# Reading a helical binder against a cation-chloride cotransporter domain

A tryptophan on a helix is the most distinctive residue of this target site: broad and aromatic, yet able to hydrogen-bond. The target is the prokaryotic cation-chloride cotransporter second C-terminal subdomain domain-containing protein from Methanococcoides burtonii, and the binder is a 72-residue minibinder. Every structure here is modelled, and any effect on binding is a computer's prediction, not a laboratory result.

Target sequence: MLLLTPPLSKEWEEDISRLVQKALQNRIGIVIYAAHPKSGLERHKSINLWIDDKSPEWEISMDLGNMDLAILVGYKLKRKWKASMNLITAVDDEEQKKKAVEYTQTLAELARLPNVNHFALIGSIEGIAHEAPQAALNIFNLSNEPDFELIRRMVELTGSSCLFTIDSGEENALA

Starting binder sequence: DDDDDDDDLFGLSKSYVKALNNVVDVIIIFAEHGLKTPEEFAKYQADKYPSKKANSLAAFVYLSEILKKKQQ

Predicted starting complex, target first:
């Protein structure tokens, strides 16, 4: 498992992307810590864990796609840092809110995340980032490649330090 | 409870759980102290744990290599 920070310049982005691909080929998971300028000023230990869109059905599955490492990191942070946790979904409309909350409630039980809050907010992730609860850390999962423009943008939109996970394929966050 | 084998989750290997624990410990330090870079973390470790500098983290060694490249 590799912990990275985003490169300070575009000339290093290619090198970091190549390193990430090499690590994933060797079944090594990636965690990218992107610091917000005001990091370390928060008095409350809080974590937002962003959950993938499962619309329209929001059916629970043992195949979490790319969310396993994000959930494992969130689990460990909650326990080791004794942090509060919010599970956040972006949904299309009011009817989808109920399905999304039921999904994240079931997910929290399977992932051993007790006493977490659930938020289903109408809009895109970008459109709801400022409506999500304020947190010290926001955790997102990525597919196979770091998108450093997206990483910088989400730090700005959330107003917090962010974690971005890329699964190795060896992770399992569920029982 | 945060440092024992009860956190051996879902058939994950002992080495994977150890790596996950180490990464999360570093993340907590970054978040609590407003650290932003591998160099800042290296200074934090050197100041707080001078005798443990050499065995701090595999992630620390990697972050130091990235920082060295950026100084070129």
């Amino acid at each position: 498992m590799l912990l990275l920070t985003p490169p300070l310049s575009k000339e290093w982005e290619e090198d970091i992307s190549r390193l990430v691909q090499k690590a994933l080929q060797n079944r090594i998971g990636i965690v990218i810590y992107a610091a917000h300028p005001k990091s370390g000023l928060e008095r409350h230990k809080s974590i937002n864990l962003w959950i993938d869109d499962k619309s329209p059905e929001w059916e629970i599955s043992m195949d979490l796609g790319n969310m396993d490492l994000a959930i494992l990191v969130g689990y460990k942070l909650k326990r080791k840092w004794k942090a509060s946790m919010n599970l956040i979904t972006a949904v299309d409309d009011e009817e989808q809110k109920k399905k999304a909350v039921e999904y994240t409630q079931t997910l929290a039980e399977l992932a051993r995340l007790p006493n977490v809050n659930h938020f289903a907010l109408i809009g895109s992730i970008e459109g709801i980032a400022h409506e999500a609860p304020q947190a010290a850390l926001n955790i997102f999962n990525l597919s196979n490649e770091p998108d450093f423009e997206l990483i910088r943008r989400m730090v700005e939109l959330t107003g917090s330090s962010c974690l971005f996970t890329i699964d190795s394929g060896e992770e399992n966050a569920l029982a | 409870d945060d440092d024992d084998d009860d956190d051996d989750l879902f058939g994950l290997s002992k080495s994977y759980v150890k790596a996950l624990n180490n990464v999360v410990d570093v993340i907590i330090i970054f978040a609590e102290h407003g650290l932003k870079t591998p160099e800042e973390f290296a200074k934090y470790q050197a100041d707080k744990y001078p005798s443990k500098k050499a065995n701090s983290l595999a992630a620390f060694v990697y972050l130091s290599e990235i920082l060295k490249k950026k100084q070129q």

That tryptophan is the target's Trp81. Its helix also carries Leu72, Tyr75, Lys76, Leu77 and Lys80. Nearby strands add Leu3, Val31, Tyr33, Leu137 and Leu163, and loops add Met1 and the stretch from Glu170 to Ala175. The binder has four helices. Helix 2 makes most of the contacts, while the acidic helix 1 lies near Lys76. Each step below is compared with the baseline, the best design so far.

## Step 1: Asp7 to Ala, Tyr62 to Arg, Ile66 to Glu

Q: How would you characterise the impact of changing Asp7 to Ala on helix 1, with Tyr62 to Arg and Ile66 to Glu on helix 4?

A: With all three changes, the bound state is predicted to be stabilised, and this design becomes the baseline. In the starting design, the binder's Asp7 forms a salt bridge with the target's Lys76, which Ala7 cannot do. Neighbouring Asp6 now makes that salt bridge, so the acid-lysine pairing survives. Positions 62 and 66 have no steady target contact before or after. The contacts don't show which change helps.

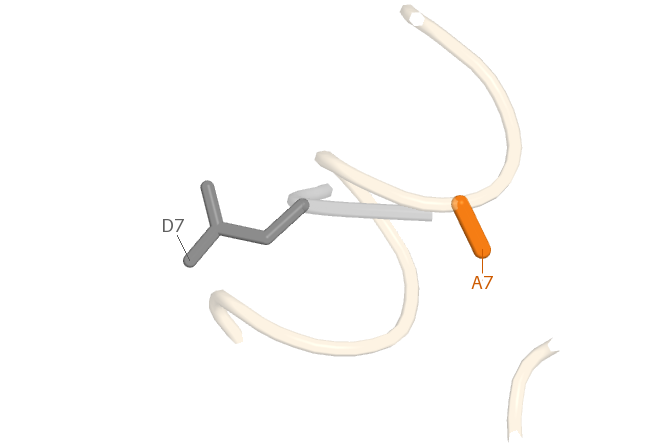
Close-up of Asp7 to Ala, with the old side chain in gray and the new one in orange; no target residue, which would be blue, is close enough to be drawn. The close-ups each come from a single predicted structure, whose polar contacts are dashed; only those that persist from model to model count as bonds in the text.

## Step 2: Leu9 to Met

Q: Will the target be bound less tightly after Leu9 to Met on helix 1?

A: No, about equally tightly, by prediction, so the baseline stays. Leu9 lies against the target's Arg112 and Ala175, and Met9 does the same. The likely reason is that one nonpolar side chain replaces another of similar size. Away from the change, the binder's Gln71 loses a hydrogen bond to the target's Asp15, with no clear effect on the result.

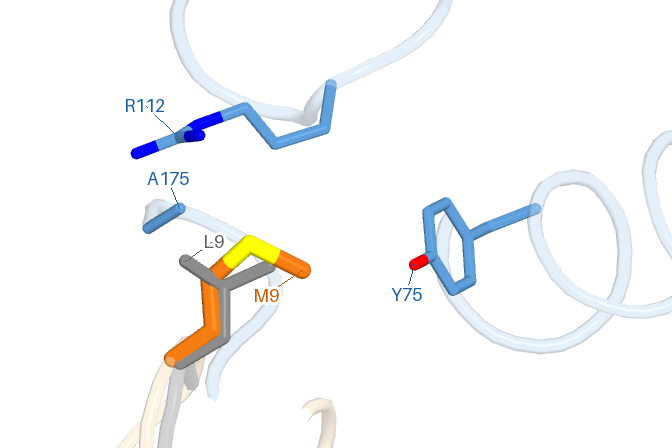
Close-up of Leu9 to Met, with the target's Tyr75, Arg112 and Ala175.

## Step 3: Leu9 to Met, Val26 to Ala, Phe60 to Val

Q: Does combining Leu9 to Met with Val26 to Ala on helix 2 and Phe60 to Val on helix 4 strengthen the binding of the binder to the target?

A: No, binding is predicted to stay about the same, and the baseline is kept. Met9 keeps Arg112 and Ala175 and adds Tyr75. Val26 packs against the target's Leu3, which the smaller Ala26 hardly reaches. Phe60 has no steady contact, but Val60 packs against Leu3, Leu4 and Thr5 and shares a backbone-to-backbone hydrogen bond with Leu3. Elsewhere, Lys68 leaves Trp12 and Gln71 loses its bond to Asp15. These gains and losses may offset one another.

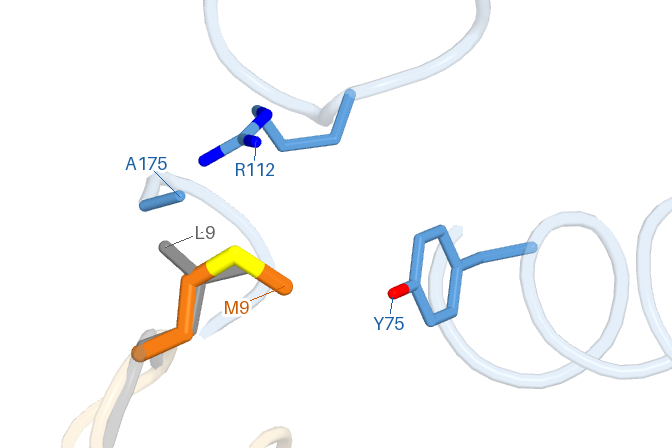
Close-up of Leu9 to Met in this combination, with the target's Tyr75, Arg112 and Ala175.

## Step 4: Asn21 to Ser

Q: How would you characterise the impact of Asn21 to Ser, on helix 2, on the bound state?

A: The bound state is predicted to be stabilised, and Ser21 joins the baseline. Asn21 both hydrogen-bonds to the target's Lys76 and packs against it. Ser21, smaller but still polar, keeps the hydrogen bond and gives up the packing. Gln71 also loses its hydrogen bond to Asp15. The change stands alone, so the gain belongs to it, but a shorter list of contacts doesn't explain why it helps.

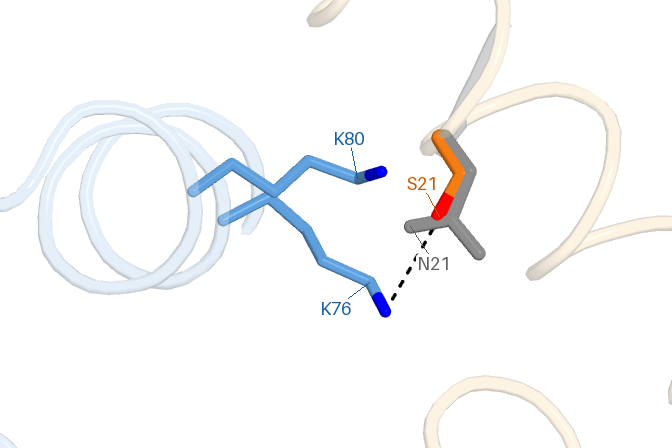
Close-up of Asn21 to Ser, with the target's Lys76 and Lys80.

## Step 5: Ala19 to Arg

Q: Will the target be bound less tightly after Ala19 to Arg on helix 2?

A: No, about equally tightly, according to the prediction; the baseline is unchanged. Ala19 only grazes the target's Met1, and so does Arg19, despite being much longer and positively charged. Nearby, the binder's Val23 loses its packing on Val31. The new side chain probably matters little because it finds no partner on the target.

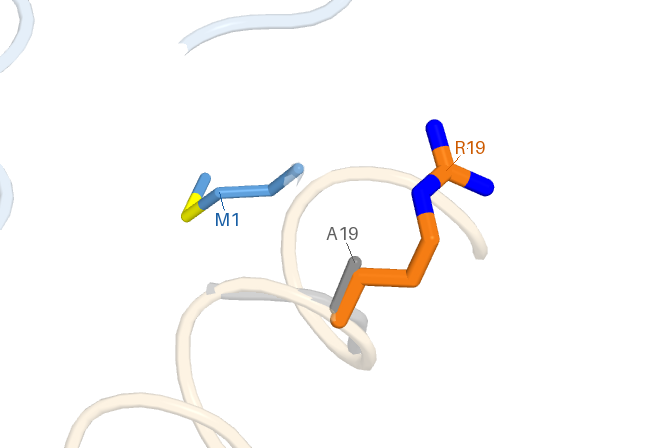
Close-up of Ala19 to Arg, with the target's Met1.

## Step 6: Ile27 to Asp, Glu32 to Pro, Lys69 to Arg

Q: Does joining Ile27 to Asp and Glu32 to Pro on helix 2 with Lys69 to Arg on helix 4 strengthen the binding of the binder to the target?

A: No, binding is predicted to get far weaker, and the baseline stays. Ile27 sits among the target's Leu3, Tyr33, Leu77 and Leu163, while Glu32 packs against Trp81 and hydrogen-bonds to it. Lys69 has no steady contact. With the changes, the model finds no placement it can trust, so no new contacts can be read. A charged Asp among nonpolar residues is a plausible cause, as is a proline within a helix, but the step doesn't separate them.

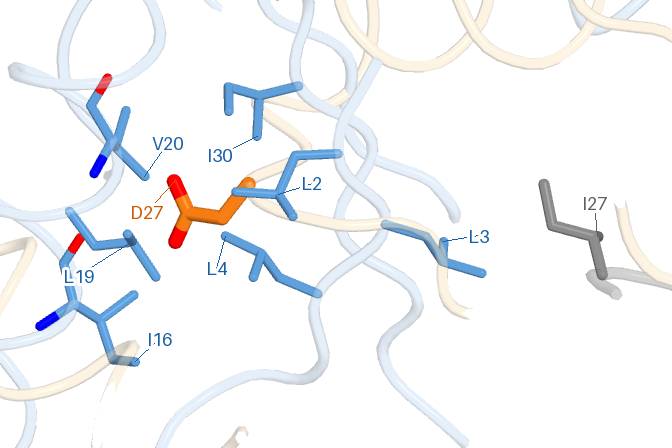
Close-up of Ile27 to Asp, with the variant laid onto the earlier design's pose and the target's Leu2, Leu3, Leu4, Ile16, Leu19, Val20 and Ile30.

## Step 7: Leu9 to Met, Ala19 to Arg, Pro38 to Ala

Q: How would you characterise the impact of Leu9 to Met, Ala19 to Arg and Pro38 to Ala, the last on helix 3, on the bound state?

A: The bound state is predicted to be essentially unaltered, and the baseline holds. Met9 keeps Arg112 and Ala175 and gains Tyr75, while Arg19 still only grazes Met1. Pro38 packs on the target's Thr5, and the smaller Ala38 barely meets it. The binder's Phe30 now reaches Thr5, which may make up for that. Tyr16 loses packing on Glu171, and Val23 loses Val31.

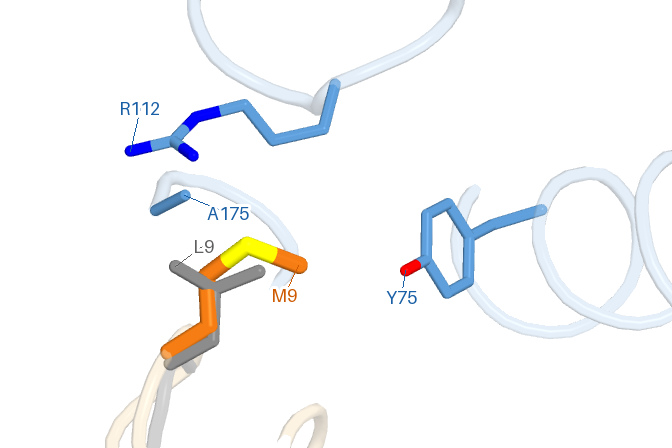
Close-up of Leu9 to Met in this combination, with the target's Tyr75, Arg112 and Ala175.

## Step 8: Ile27 to Thr

Q: Will the target be bound less tightly after Ile27 to Thr on helix 2?

A: No, the prediction is about equally tight binding, and the baseline stays. Thr27 gives up Leu3 but still packs against Tyr33, Leu77 and Leu163. Unlike Asp, Thr is uncharged and keeps a methyl group, which probably lets it sit among these residues. Elsewhere, the binder's Glu32 gains a salt bridge with the target's Lys45.

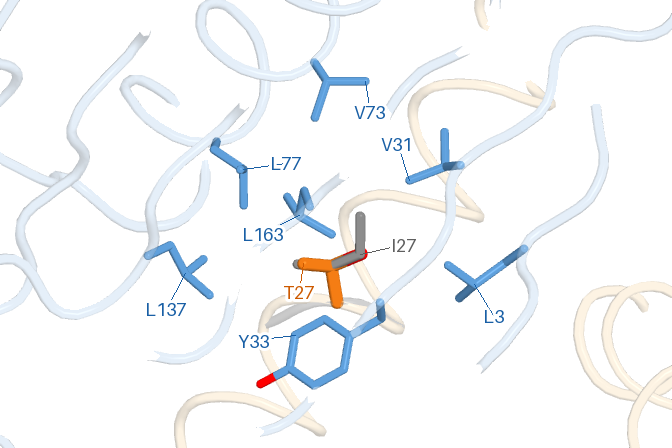
Close-up of Ile27 to Thr, with the target's Leu3, Val31, Tyr33, Val73, Leu77, Leu137 and Leu163.

## Step 9: Ile27 to Thr, Ala31 to Leu, Pro38 to Ala

Q: Does putting Ile27 to Thr together with Ala31 to Leu, also on helix 2, and Pro38 to Ala strengthen the binding of the binder to the target?

A: No, binding is predicted to get weaker, so the baseline is kept. Thr27 again loses Leu3. Leu31 keeps Ala31's contacts with Trp81 and Leu137 and adds Tyr33. Ala38 barely meets Thr5, though Phe30 now packs there. Further away, Leu9 and Phe10 both lose Ala175, and Glu32 loses its packing on Trp81. Those losses may contribute, but the step can't assign the blame to one change.

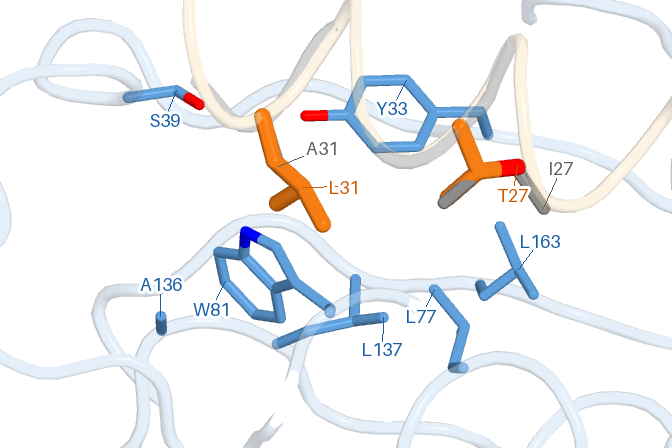
Close-up of Ala31 to Leu and Ile27 to Thr, with the target's Tyr33, Ser39, Leu77, Trp81, Ala136, Leu137 and Leu163.

## Step 10: Tyr16 to Ile, Ala31 to Leu, Lys70 to Ser

Q: How would you characterise the impact of Tyr16 to Ile and Ala31 to Leu on helix 2, with Lys70 to Ser on helix 4, on the bound state?

A: The bound state is predicted to be destabilised, and the baseline remains. Tyr16 packs on the target's Met1 and Glu171 and hydrogen-bonds to Glu171. Ile16 only brushes Glu170, and its side chain can't hydrogen-bond, which may be part of the cost. Leu31 again adds Tyr33, and position 70 touches nothing steadily. In helix 1, Phe10 trades Ala175 for Arg112 and loses its backbone hydrogen bond to Asn172. Leu9 also leaves Ala175, though its backbone gains a hydrogen bond to Arg112. Ser21 gains one to Lys80.

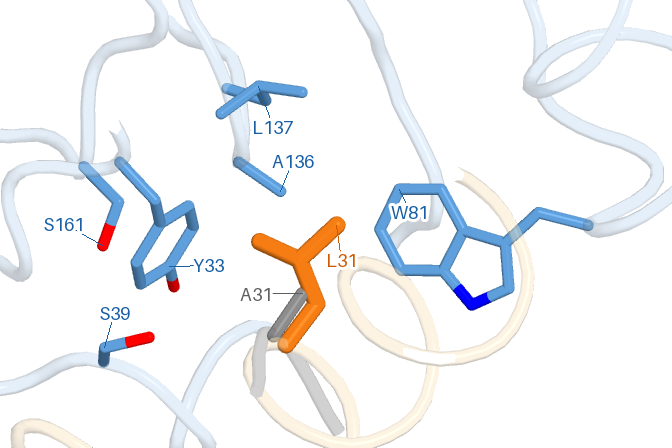
Close-up of Ala31 to Leu in this combination, with the target's Tyr33, Ser39, Trp81, Ala136, Leu137 and Ser161.

## Step 11: Ala31 to Leu

Q: Will the target be bound less tightly after Ala31 to Leu alone?

A: No, about equally tightly, the model predicts, and the baseline doesn't move. Leu31 holds on to Trp81 and Leu137 and adds packing on Tyr33. The larger nonpolar side chain is evidently tolerated, but the extra contact brings no predicted gain. On its own, then, this change doesn't account for the weaker predictions in steps 9 and 10.

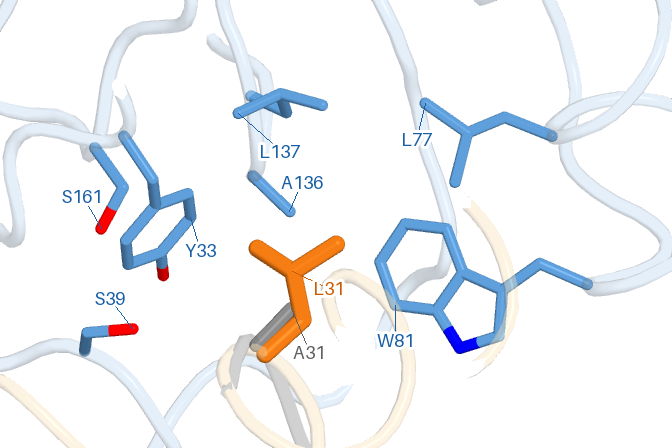
Close-up of Ala31 to Leu alone, with the target's Tyr33, Ser39, Leu77, Trp81, Ala136, Leu137 and Ser161.

## Step 12: Leu9 to Met

Q: Does Leu9 to Met, now made alone in the baseline with Ser21, strengthen the binding of the binder to the target?

A: No, binding is predicted to stay about the same, and the baseline keeps Leu9. Met9 retains Arg112 and Ala175 and also packs against Tyr75. As in step 2, the swap keeps the side chain nonpolar and similar in size, which probably explains the small effect.

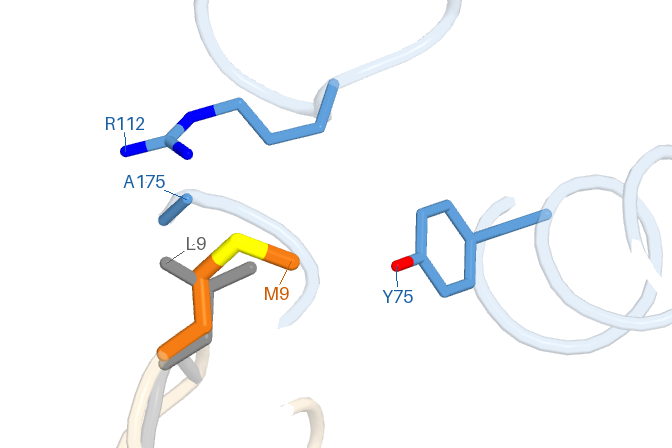
Close-up of Leu9 to Met in the baseline with Ser21, with the target's Tyr75, Arg112 and Ala175.

## Step 13: Val24 to Ile

Q: How would you characterise the impact of Val24 to Ile, on helix 2, on the bound state?

A: The bound state is predicted to be essentially unaltered, so the baseline stands. Val24 packs against the target's Val73, Lys76, Leu77 and Lys80, and Ile24 meets the same four. The added bulk reaches no new residue, which fits the flat result. Nearby, Leu20 loses its packing on Val73.

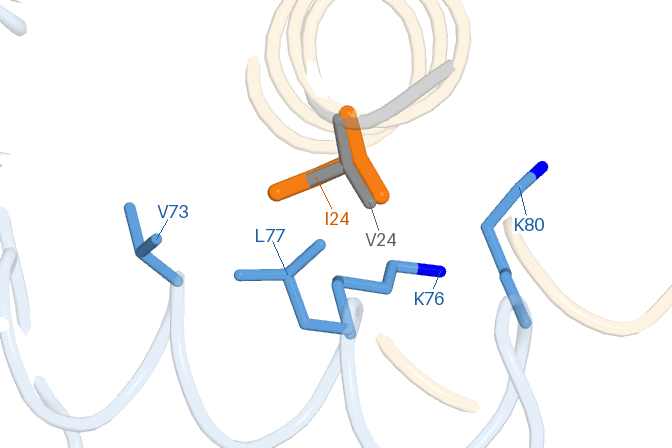
Close-up of Val24 to Ile, with the target's Val73, Lys76, Leu77 and Lys80.

## Step 14: Leu12 to Ala, Gly34 to Ala, Glu66 to Asp

Q: Will the target be bound less tightly after Leu12 to Ala and Gly34 to Ala in loops, with Glu66 to Asp on helix 4?

A: Yes, far less tightly, by prediction, and the baseline stays. Leu12 packs on the target's Leu72 and Glu171, whereas Ala12 has no steady contact. Position 34 only skims Ser39 and Gly40 either way, and position 66 touches nothing steadily. Leu9 and Phe10 lose Ala175, and Phe10's backbone loses its hydrogen bond to Asn172, while Ser21 gains one to Lys80. Loss of the large nonpolar side chain at 12 is the likeliest cause, though the three changes aren't separated.

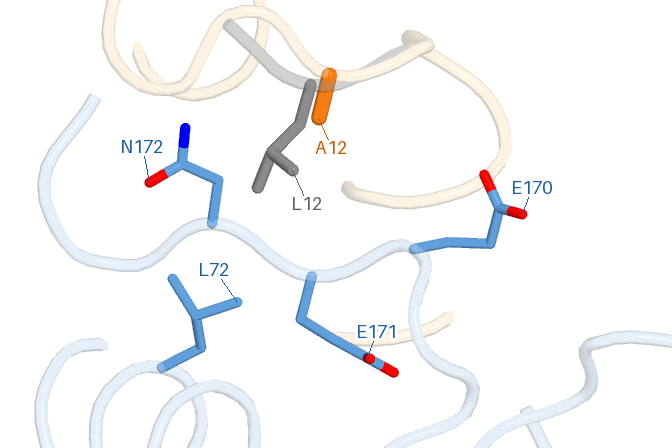
Close-up of Leu12 to Ala, with the target's Leu72, Glu170, Glu171 and Asn172.

## Step 15: Glu32 to Asp

Q: Does Glu32 to Asp, on helix 2, strengthen the binding of the binder to the target?

A: No, binding is predicted to stay about the same, and the baseline keeps Glu32. Asp32 is shorter but carries the same charge, and it still hydrogen-bonds to the target's Trp81 and packs against it. Keeping both contacts probably explains the level result.

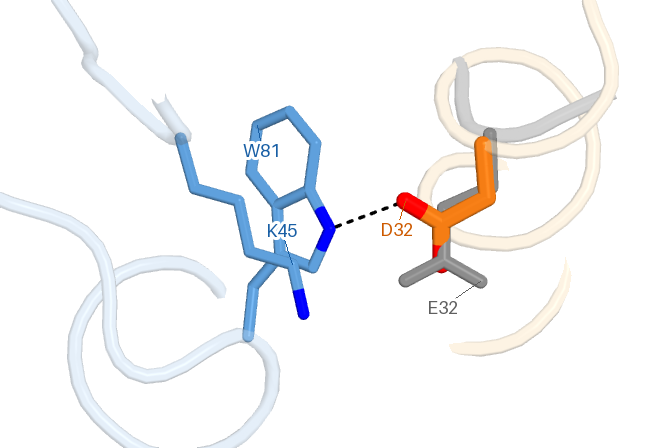
Close-up of Glu32 to Asp, with the target's Lys45 and Trp81.

## The best design

The overall best is the baseline set at step 4, with Ala7, Ser21, Arg62 and Glu66. It is predicted to bind far better than the starting design.

Final binder sequence: DDDDDDADLFGLSKSYVKALSNVVDVIIIFAEHGLKTPEEFAKYQADKYPSKKANSLAAFVRLSEELKKKQQ

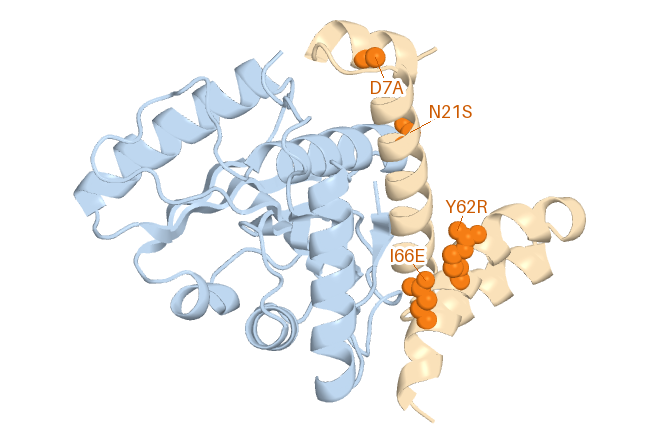
The whole final complex, with the target in pale blue, the binder in pale orange and the side chains that differ from the start as orange spheres.

## What this target wants from a binder

The predictions favor a nonpolar face on helix 2. Leu20, Val23, Val24, Ile27 and Ile28 cover the target's surface from Met1 and Leu3 to Leu77 and Trp81. Position 27 tolerates Thr, but Asp there is best avoided, since it appears in a combination that fails badly. Position 24 accepts Val or Ile, and position 31 accepts Ala or Leu, with no predicted benefit from the larger choice.

Around that face, polar and charged groups suit particular partners. Acids on helix 1 can pair with Lys76, and Asp25 pairs with Lys80. A small polar Ser at 21 is favored over Asn. An acid at 32, either Glu or Asp, serves Trp81, while Pro there is a suspect in the same failed combination.

At the other end, the predictions favor keeping a large nonpolar side chain at 12 and Tyr at 16, although both were replaced only alongside other changes. Position 9 works equally well with Leu or Met. Extra size or charge that finds no partner, as with Arg19, earns nothing in these predictions.